Researcher: The target is the zeta toxin domain-containing protein from Magnetospirillum fulvum.

Target sequence: MQPVLATMLGEACRFLNPDDVTRALLGGTFDVDNKTRMQANLEAAQWVDRTVDRLIDDGKSVAVETVLSTDKFRRRVLAAKKAGLAFGFVYIALSSADLAVRRVETRVKEGGHGVDPNKIRSRRLTSLDQMPWFAEQADVAFFFCGDTLEPVLIATKTPEHGIEILDALSLPDVTDRLAAL

Starting minibinder: RDLEITRRRGRNPIFHVRLRLPSEDGRPWLFEIDPEYSDHSVRVEADGDVVRVELAPRPGSALARLARAR

Computed backbone of the complex, before any changes:
């Protein structure tokens, strides 16, 4: 087991970020050919999935950075609830796809690897479509507009009050979907 | 309502949301965090009857540079 991965598992709050796992598998850099990077991303995703499943089965708290690009992550939410874990959900979205593209382009200028702008746009839409299911399952949830340095908390979910819209103007793509639940 | 919002200003501003839960201390949590293409990093802690969410500019991002310029 690579030392970075062992450190992640030894923390009191087991915070798993697939990009950190990919970086560890690549020896600390993303500066490799596309095929090698894609292979590492797949292995990282598989490792995170197995590790989250094991932590759930062991009744241990875990926070995972995720991508709502498919419905395959619904399974672990249901497994956690069946195992008696509470489920918390944190969702940060941007007000437009153009802003998302600009954020990624800035990171590329700082030495990161690029992402096809069309994939950024489509993944943003898929995430918006997947979000309501996760919001519905959550015991607590926090929804933010991430356009600015200080994020705007636009909605919450709590056991006592359910979903509450705090700001319907910043991100109607998110809050309209939450209101429809 | 046991929702509190605090902001720490300065060179690296941090935004906190604090929520007091009804009485379910010690229960394990699965947190799923979807930051999308946001330039915010997120940390979550569940400590007894309190959930804390901390957002800060992600290192190396445009927001982190904006924070340093202030």
């Amino acid at each position: 087991m690579q030392p970075v991965l062992a450190t992640m598992l030894g923390e009191a709050c087991r915070f798993l970020n697939p990009d950190d796992v990919t970086r560890a598998l690549l020896g600390g850099t993303f500066d490799v050919d596309n095929k090698t990077r894609m292979q590492a991303n797949l292995e990282a995703a598989q490792w995170v999935d197995r590790t989250v499943d094991r932590l759930i089965d062991d009744g241990k708290s875990v926070a995972v950075e995720t991508v709502l690009s498919t419905d395959k992550f619904r399974r672990r939410v249901l497994a956690a609830k069946k195992a008696g874990l509470a489920f918390g959900f944190v969702y940060i979205a941007l007000s437009s796809a153009d802003l998302a593209v600009r954020r990624v382009e800035t990171r590329v200028k700082e030495g990161g690897h690029g992402v096809d702008p069309n994939k950024i746009r489509s993944r943003r839409l898929t995430s918006l479509d997947q979000m309501p299911w996760f919001a519905e399952q959550a015991d607590v949830a926090f929804f933010f507009c991430g356009d600015t340095l200080e994020p705007v908390l636009i909605a919450t979910k709590t056991p006592e009050h359910g979903i509450e819209i705090l700001d319907a103007l910043s991100l109607p793509d998110v809050t309209d979907r939450l209101a429809a639940l | 309502r046991d929702l509190e919002i605090t902001r720490r200003r300065g060179r690296n501003p941090i935004f906190h949301v604090r929520l007091r839960l009804p009485s379910e201390d010690g229960r394990p949590w699965l947190f799923e965090i979807d930051p999308e293409y946001s330039d915010h990093s997120v940390r979550v802690e569940a400590d007894g009857d309190v959930v804390r969410v901390e957002l800060a500019p992600r290192p190396g991002s445009a927001l982190a540079r904006l924070a340093r310029a202030r």

Modeller: All structures and binding outcomes here are computed, not measured.

Researcher: Binder F31 packs against target A63 and G88, its backbone hydrogen-bonding to V62 and V64. Binder R65 forms a salt bridge with target E110. How would binding shift with F31->L + R65->L?

Modeller: It would probably weaken sharply. No reliable bound arrangement emerges, so neither substitution can be singled out.

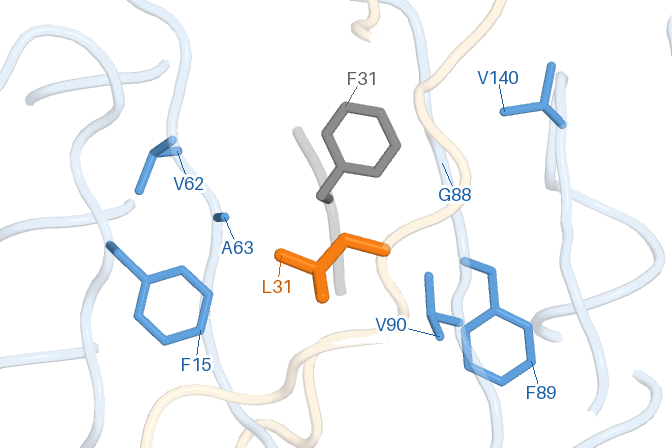
F31->L overlaid on the earlier pose near target V62, A63 and G88, with the old side chain gray, the new orange and target residues blue. Throughout, dashed lines are the polar contacts of just the one model drawn; the text goes by what most predictions agree on, which may be fewer bonds.

Researcher: Binder loop residue R27 touches target A86 and pairs with D139. Does R27->N + F31->Y hold on as well as the baseline?

Modeller: No, far less well in the prediction. The binder shifts, losing that salt bridge and position 31's bond to target V62. Tyrosine's hydroxyl may fit this tight site poorly.

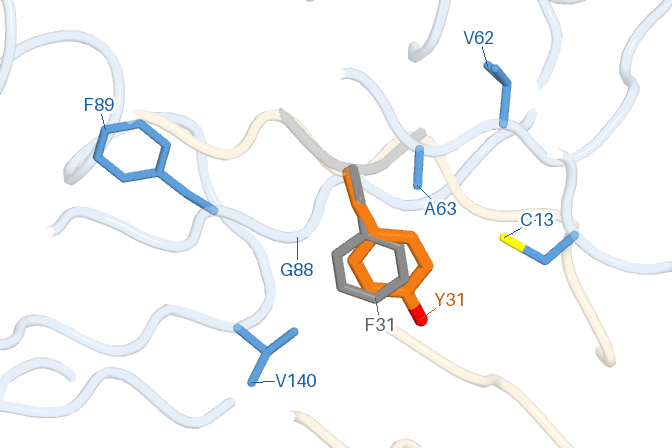
F31->Y near target V62, A63 and G88.

Researcher: Binder loop residue D39 pairs with target R103, while binder G60 grazes target E110. Does D39->Y + G60->N outperform the baseline?

Modeller: No, it is predicted to underperform. Y39 lies against target R103 and L149, and N60 finds no lasting partner. Packing probably cannot replace the charge pair.

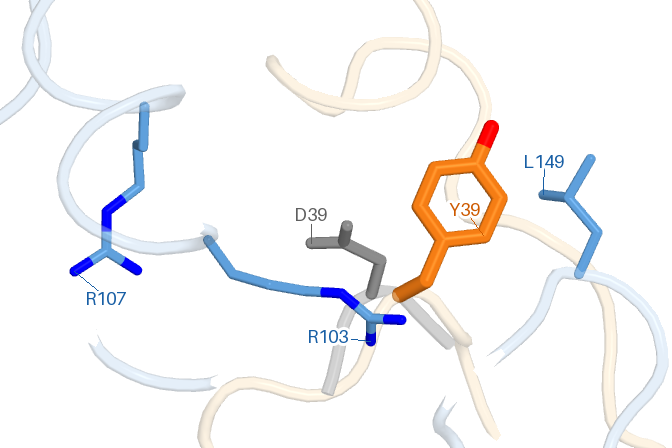
D39->Y near target R103, R107 and L149.

Researcher: Binder R58 pairs with target E65 but sits near the like-charged R107. Is F31->H + R58->H stronger, weaker or unchanged?

Modeller: A much weaker binder is expected. The pose moves, H31 keeps only its backbone bond to target V64, and H58 trades the salt bridge for contact with target P3. Polar histidine may be a poor stand-in for phenylalanine.

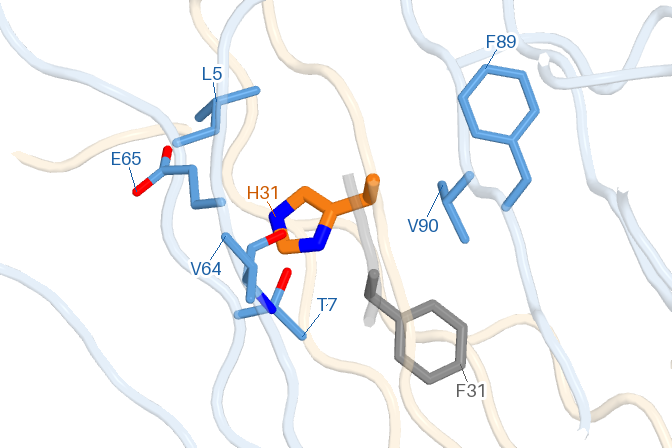
F31->H near target V64, E65 and F89, with the old binder overlaid on the new pose.

Researcher: Binder P28 rests on target G59, K60 and L85, with a backbone bond to A86. Does P28->S + G60->Q tighten or loosen binding?

Modeller: It loosens greatly in the model. The binder slips, S28 makes only glancing contacts, and Q60 makes no stable ones. Proline's rigidity may position the strand that follows.

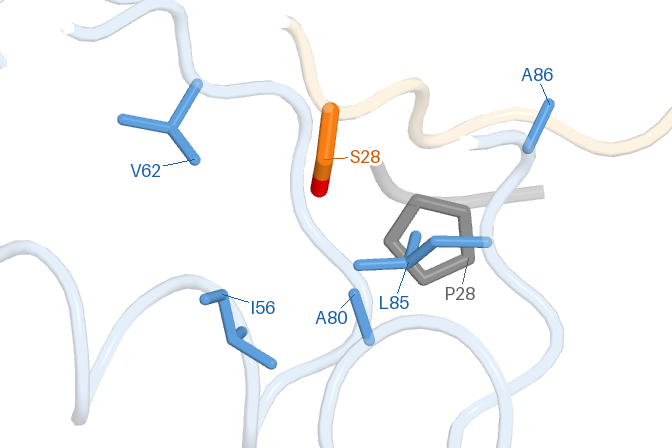
P28->S near target V62, L85 and A86, with the old binder overlaid on the new pose.

Researcher: Binder loop residue E36 hydrogen-bonds to target S127, and helical A62 brushes target T106. Is binding better with E36->V + A62->E?

Modeller: Yes, it is predicted to be better, and this becomes the baseline. V36 nestles against target Y91, I92, R124 and S127 and adds a backbone bond to I92, while E62 pairs with target R103. Valine favors strands and may extend the pairing, though either substitution could contribute.

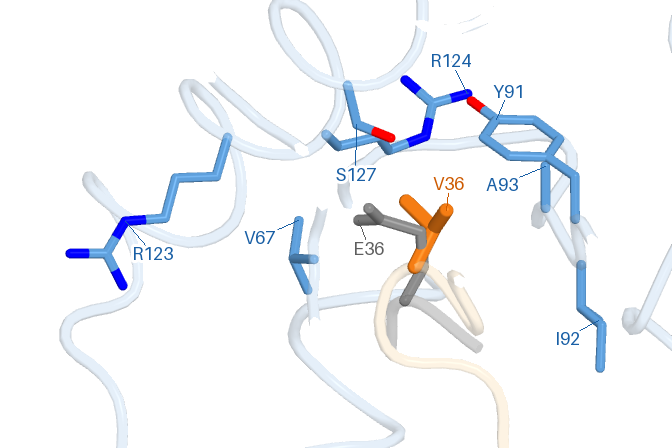
E36->V near target Y91, I92, R124 and S127.

Researcher: Binder R9 lightly touches target E150, as V42 does target F15, V90 and I92. How would R9->S + V42->I shift binding?

Modeller: It would probably not shift, so the baseline stays. S9 loses contact and I42 packs against target I92, apparently minor changes.

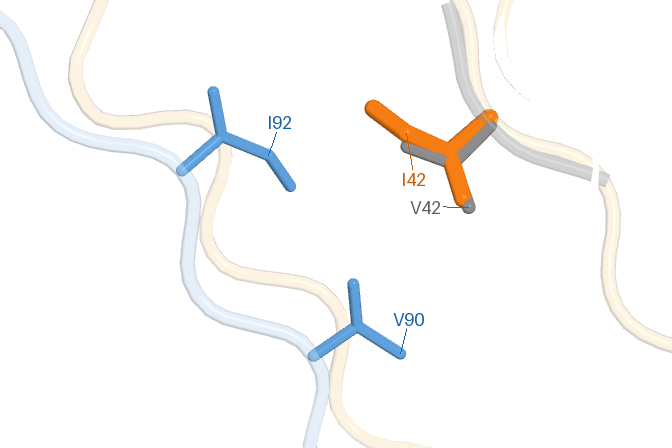
V42->I near target V90 and I92.

Researcher: Binder strand residue E32 touches target L68 and F87 and pairs with R76. Helical A67 touches target L149. Does E32->Q + A67->M hold on as well?

Modeller: Yes, about as well in the model, and the baseline stands. Q32 loses the salt bridge but keeps its backbone bonds and meets target T66, F87, F89 and F134. M67 still touches L149. The charge at 32 may be dispensable.

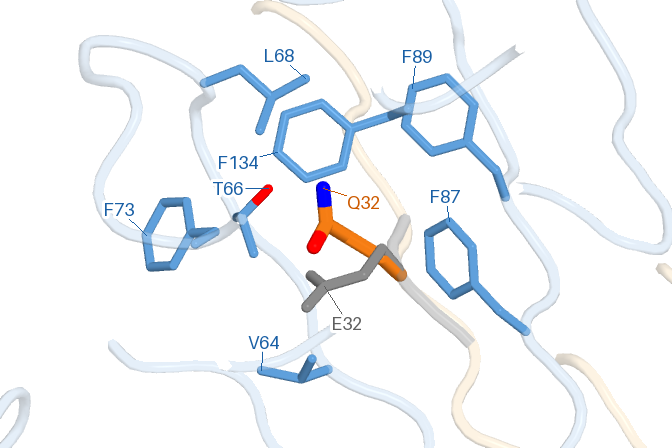
E32->Q near target T66, F87, F89 and F134.

Researcher: On the binder's strands, L19 packs against target V140, F142 and T158, and L55 against I92, F144 and P151. Does L19->W + L55->S outperform the baseline?

Modeller: No, the prediction has it underperforming. W19 touches target V140 and P159 but leaves F142, and S55 only skims P151. Lost hydrophobic packing is the likely cost.

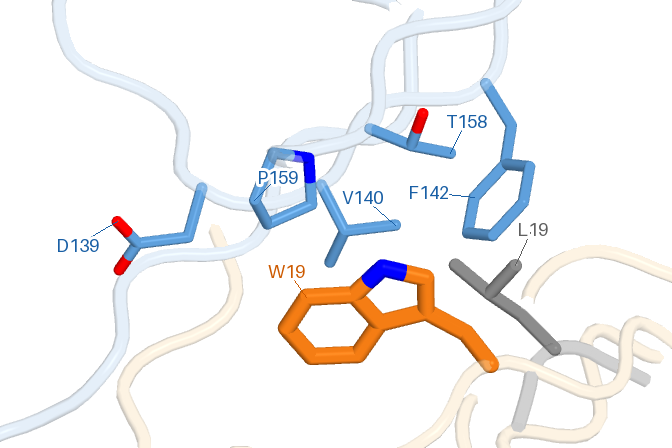
L19->W near target V140, F142 and P159.

Researcher: Binder F15 lies on target F144 and P151. Binder I33 packs against the target's own F15, E65 and V90. Is F15->H + I33->A stronger, weaker or unchanged?

Modeller: Weaker, as modelled. H15 touches target E150 and P151 but leaves F144, and A33 retains only backbone bonds to V64 and T66. Both probably leave nonpolar surface poorly covered.

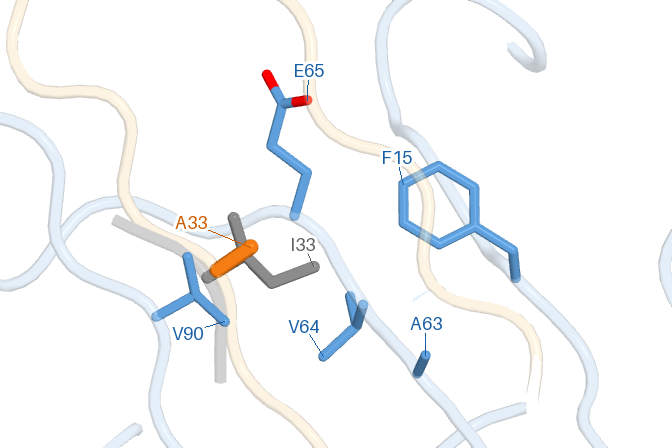
I33->A near target F15, E65 and V90.

Researcher: Binder E32 still pairs with target R76, and L55 covers target I92, F144 and P151. Does E32->R + L55->Y tighten or loosen binding?

Modeller: It loosens, by the look of the prediction. R32 loses the salt bridge and lies among target F73, F87, F89 and F134, perhaps an awkward place for a positive charge. Y55 touches target E150 and P151 but abandons I92 and F144.

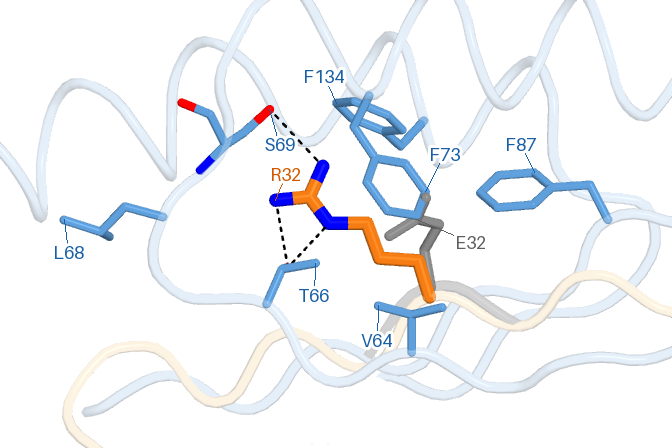
E32->R near target F73, F87 and F134.

Researcher: With binder F31 on target A63 and G88, and L55 on that same patch, is binding better with F31->L + L55->E?

Modeller: No, it is predicted to be far worse, with no dependable pose. Glutamate probably suits the hydrophobic patch badly. Every F31 replacement has also fared very poorly, though always alongside another substitution.

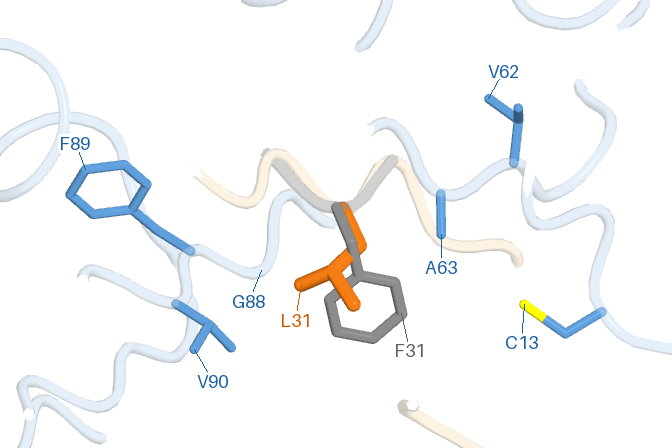
F31->L near target V62, A63 and G88.

Researcher: Binder strand residue W29 packs against target A86, F87, G88 and V140, and binder E62 pairs with target R103. How would W29->R + E62->T shift binding?

Modeller: It would probably strengthen, giving a new baseline. R29 keeps the backbone bonds to target S61 and V62 and most of the packing, and adds a salt bridge with D139. That may outweigh the one lost at 62, where threonine merely brushes target R103 and T106.

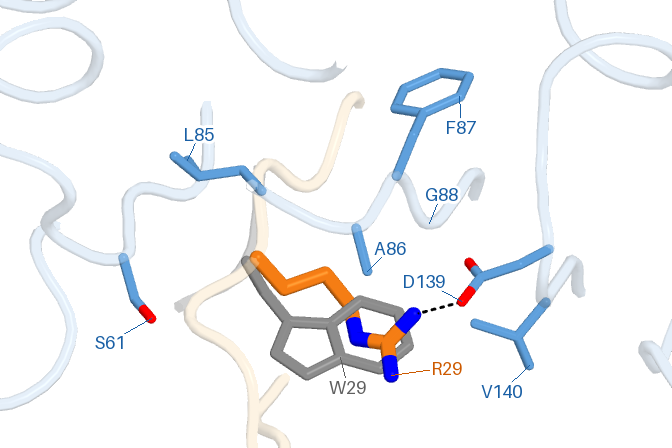
W29->R near target A86, D139 and V140.

Researcher: Binder E32 now touches target L68, V77 and F87, still pairing with R76. Binder S41 has no lasting contact. Does E32->A + S41->R hold on as well?

Modeller: Yes, and even better in the model, so both are carried forward. A32 packs against target F73 and F87 and keeps its backbone bonds to G88 and V90. A small nonpolar group may suit these aromatic neighbours. R41 makes no steady contact, though it could act indirectly.

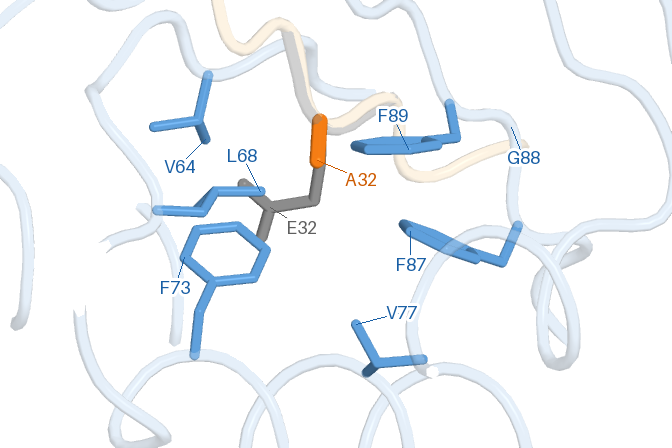
E32->A near target F73 and F87.

Researcher: Binder F15 covers target F144, E150 and P151, and A67 touches target L149. Does F15->I + A67->W outperform the baseline?

Modeller: No, it is expected to underperform. I15 keeps target F144 and P151 but loses E150, and W67 still touches L149. Binder V36 also loses its backbone bond to target I92. These modest changes leave the cause unclear.

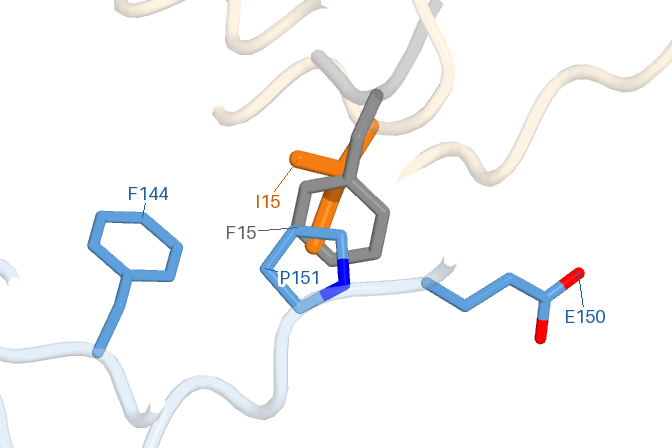
F15->I near target F144, E150 and P151.

Researcher: In the binder's loops, L21 touches target P159 and P35 touches target E65. Is L21->H + P35->Y stronger, weaker or unchanged?

Modeller: Much weaker, according to the prediction. H21 leaves P159 and just reaches target E160, while Y35 adds contacts with target T66 and V67. The contacts do not explain so large a drop, though losing proline might unsettle the loop.

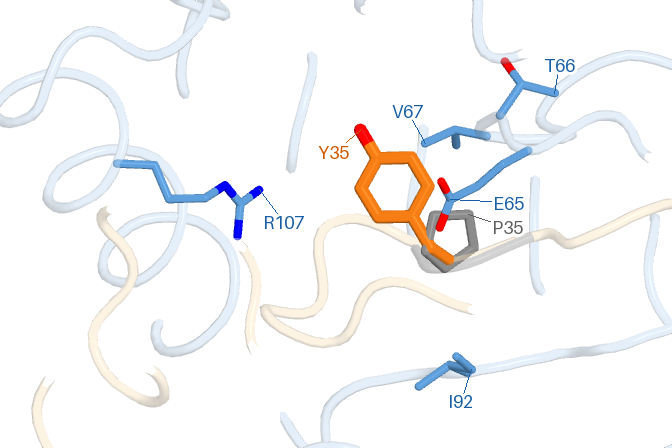
P35->Y near target E65, T66 and V67.

Researcher: Which design is best overall?

Modeller: The one carrying W29->R + E32->A + E36->V + S41->R + A62->T. It is predicted to bind far better than the start, with a confidently modelled interface.

Final sequence: RDLEITRRRGRNPIFHVRLRLPSEDGRPRLFAIDPVYSDHRVRVEADGDVVRVELAPRPGSTLARLARAR

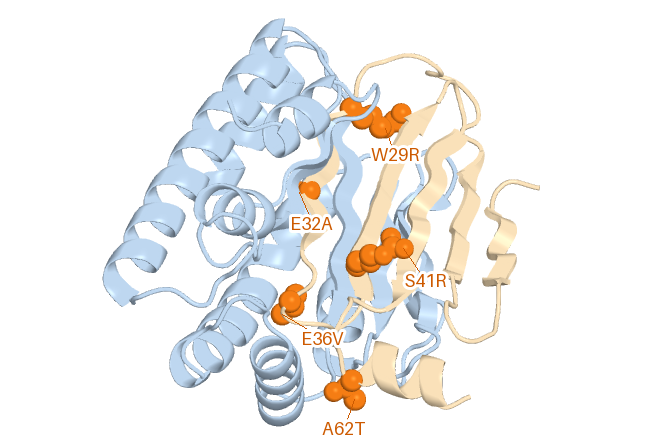
The final complex, with the target pale blue, the binder pale orange and side chains that differ from the start as orange spheres.

Researcher: What does this target want from a binder?

Modeller: The predictions favor a binder segment, residues 28 to 36, that pairs its backbone with two target strands, V62 to T66 and A86 to I92. Along it they favor phenylalanine at 31, a small nonpolar residue at 32, isoleucine at 33, valine at 36 and prolines at 28 and 35.

Binder F15, L19 and L55 should stay, covering the hydrophobic surface around target V140, F142, F144 and P151. Complementary charges suit the edges, with binder R29 facing target D139 and binder D39 facing target R103 and R107.

The predictions argue against replacing F31, putting polar groups on the hydrophobic patch, or adding bulk simply to gain contacts. Since the substitutions came in pairs, each single-position preference remains an inference.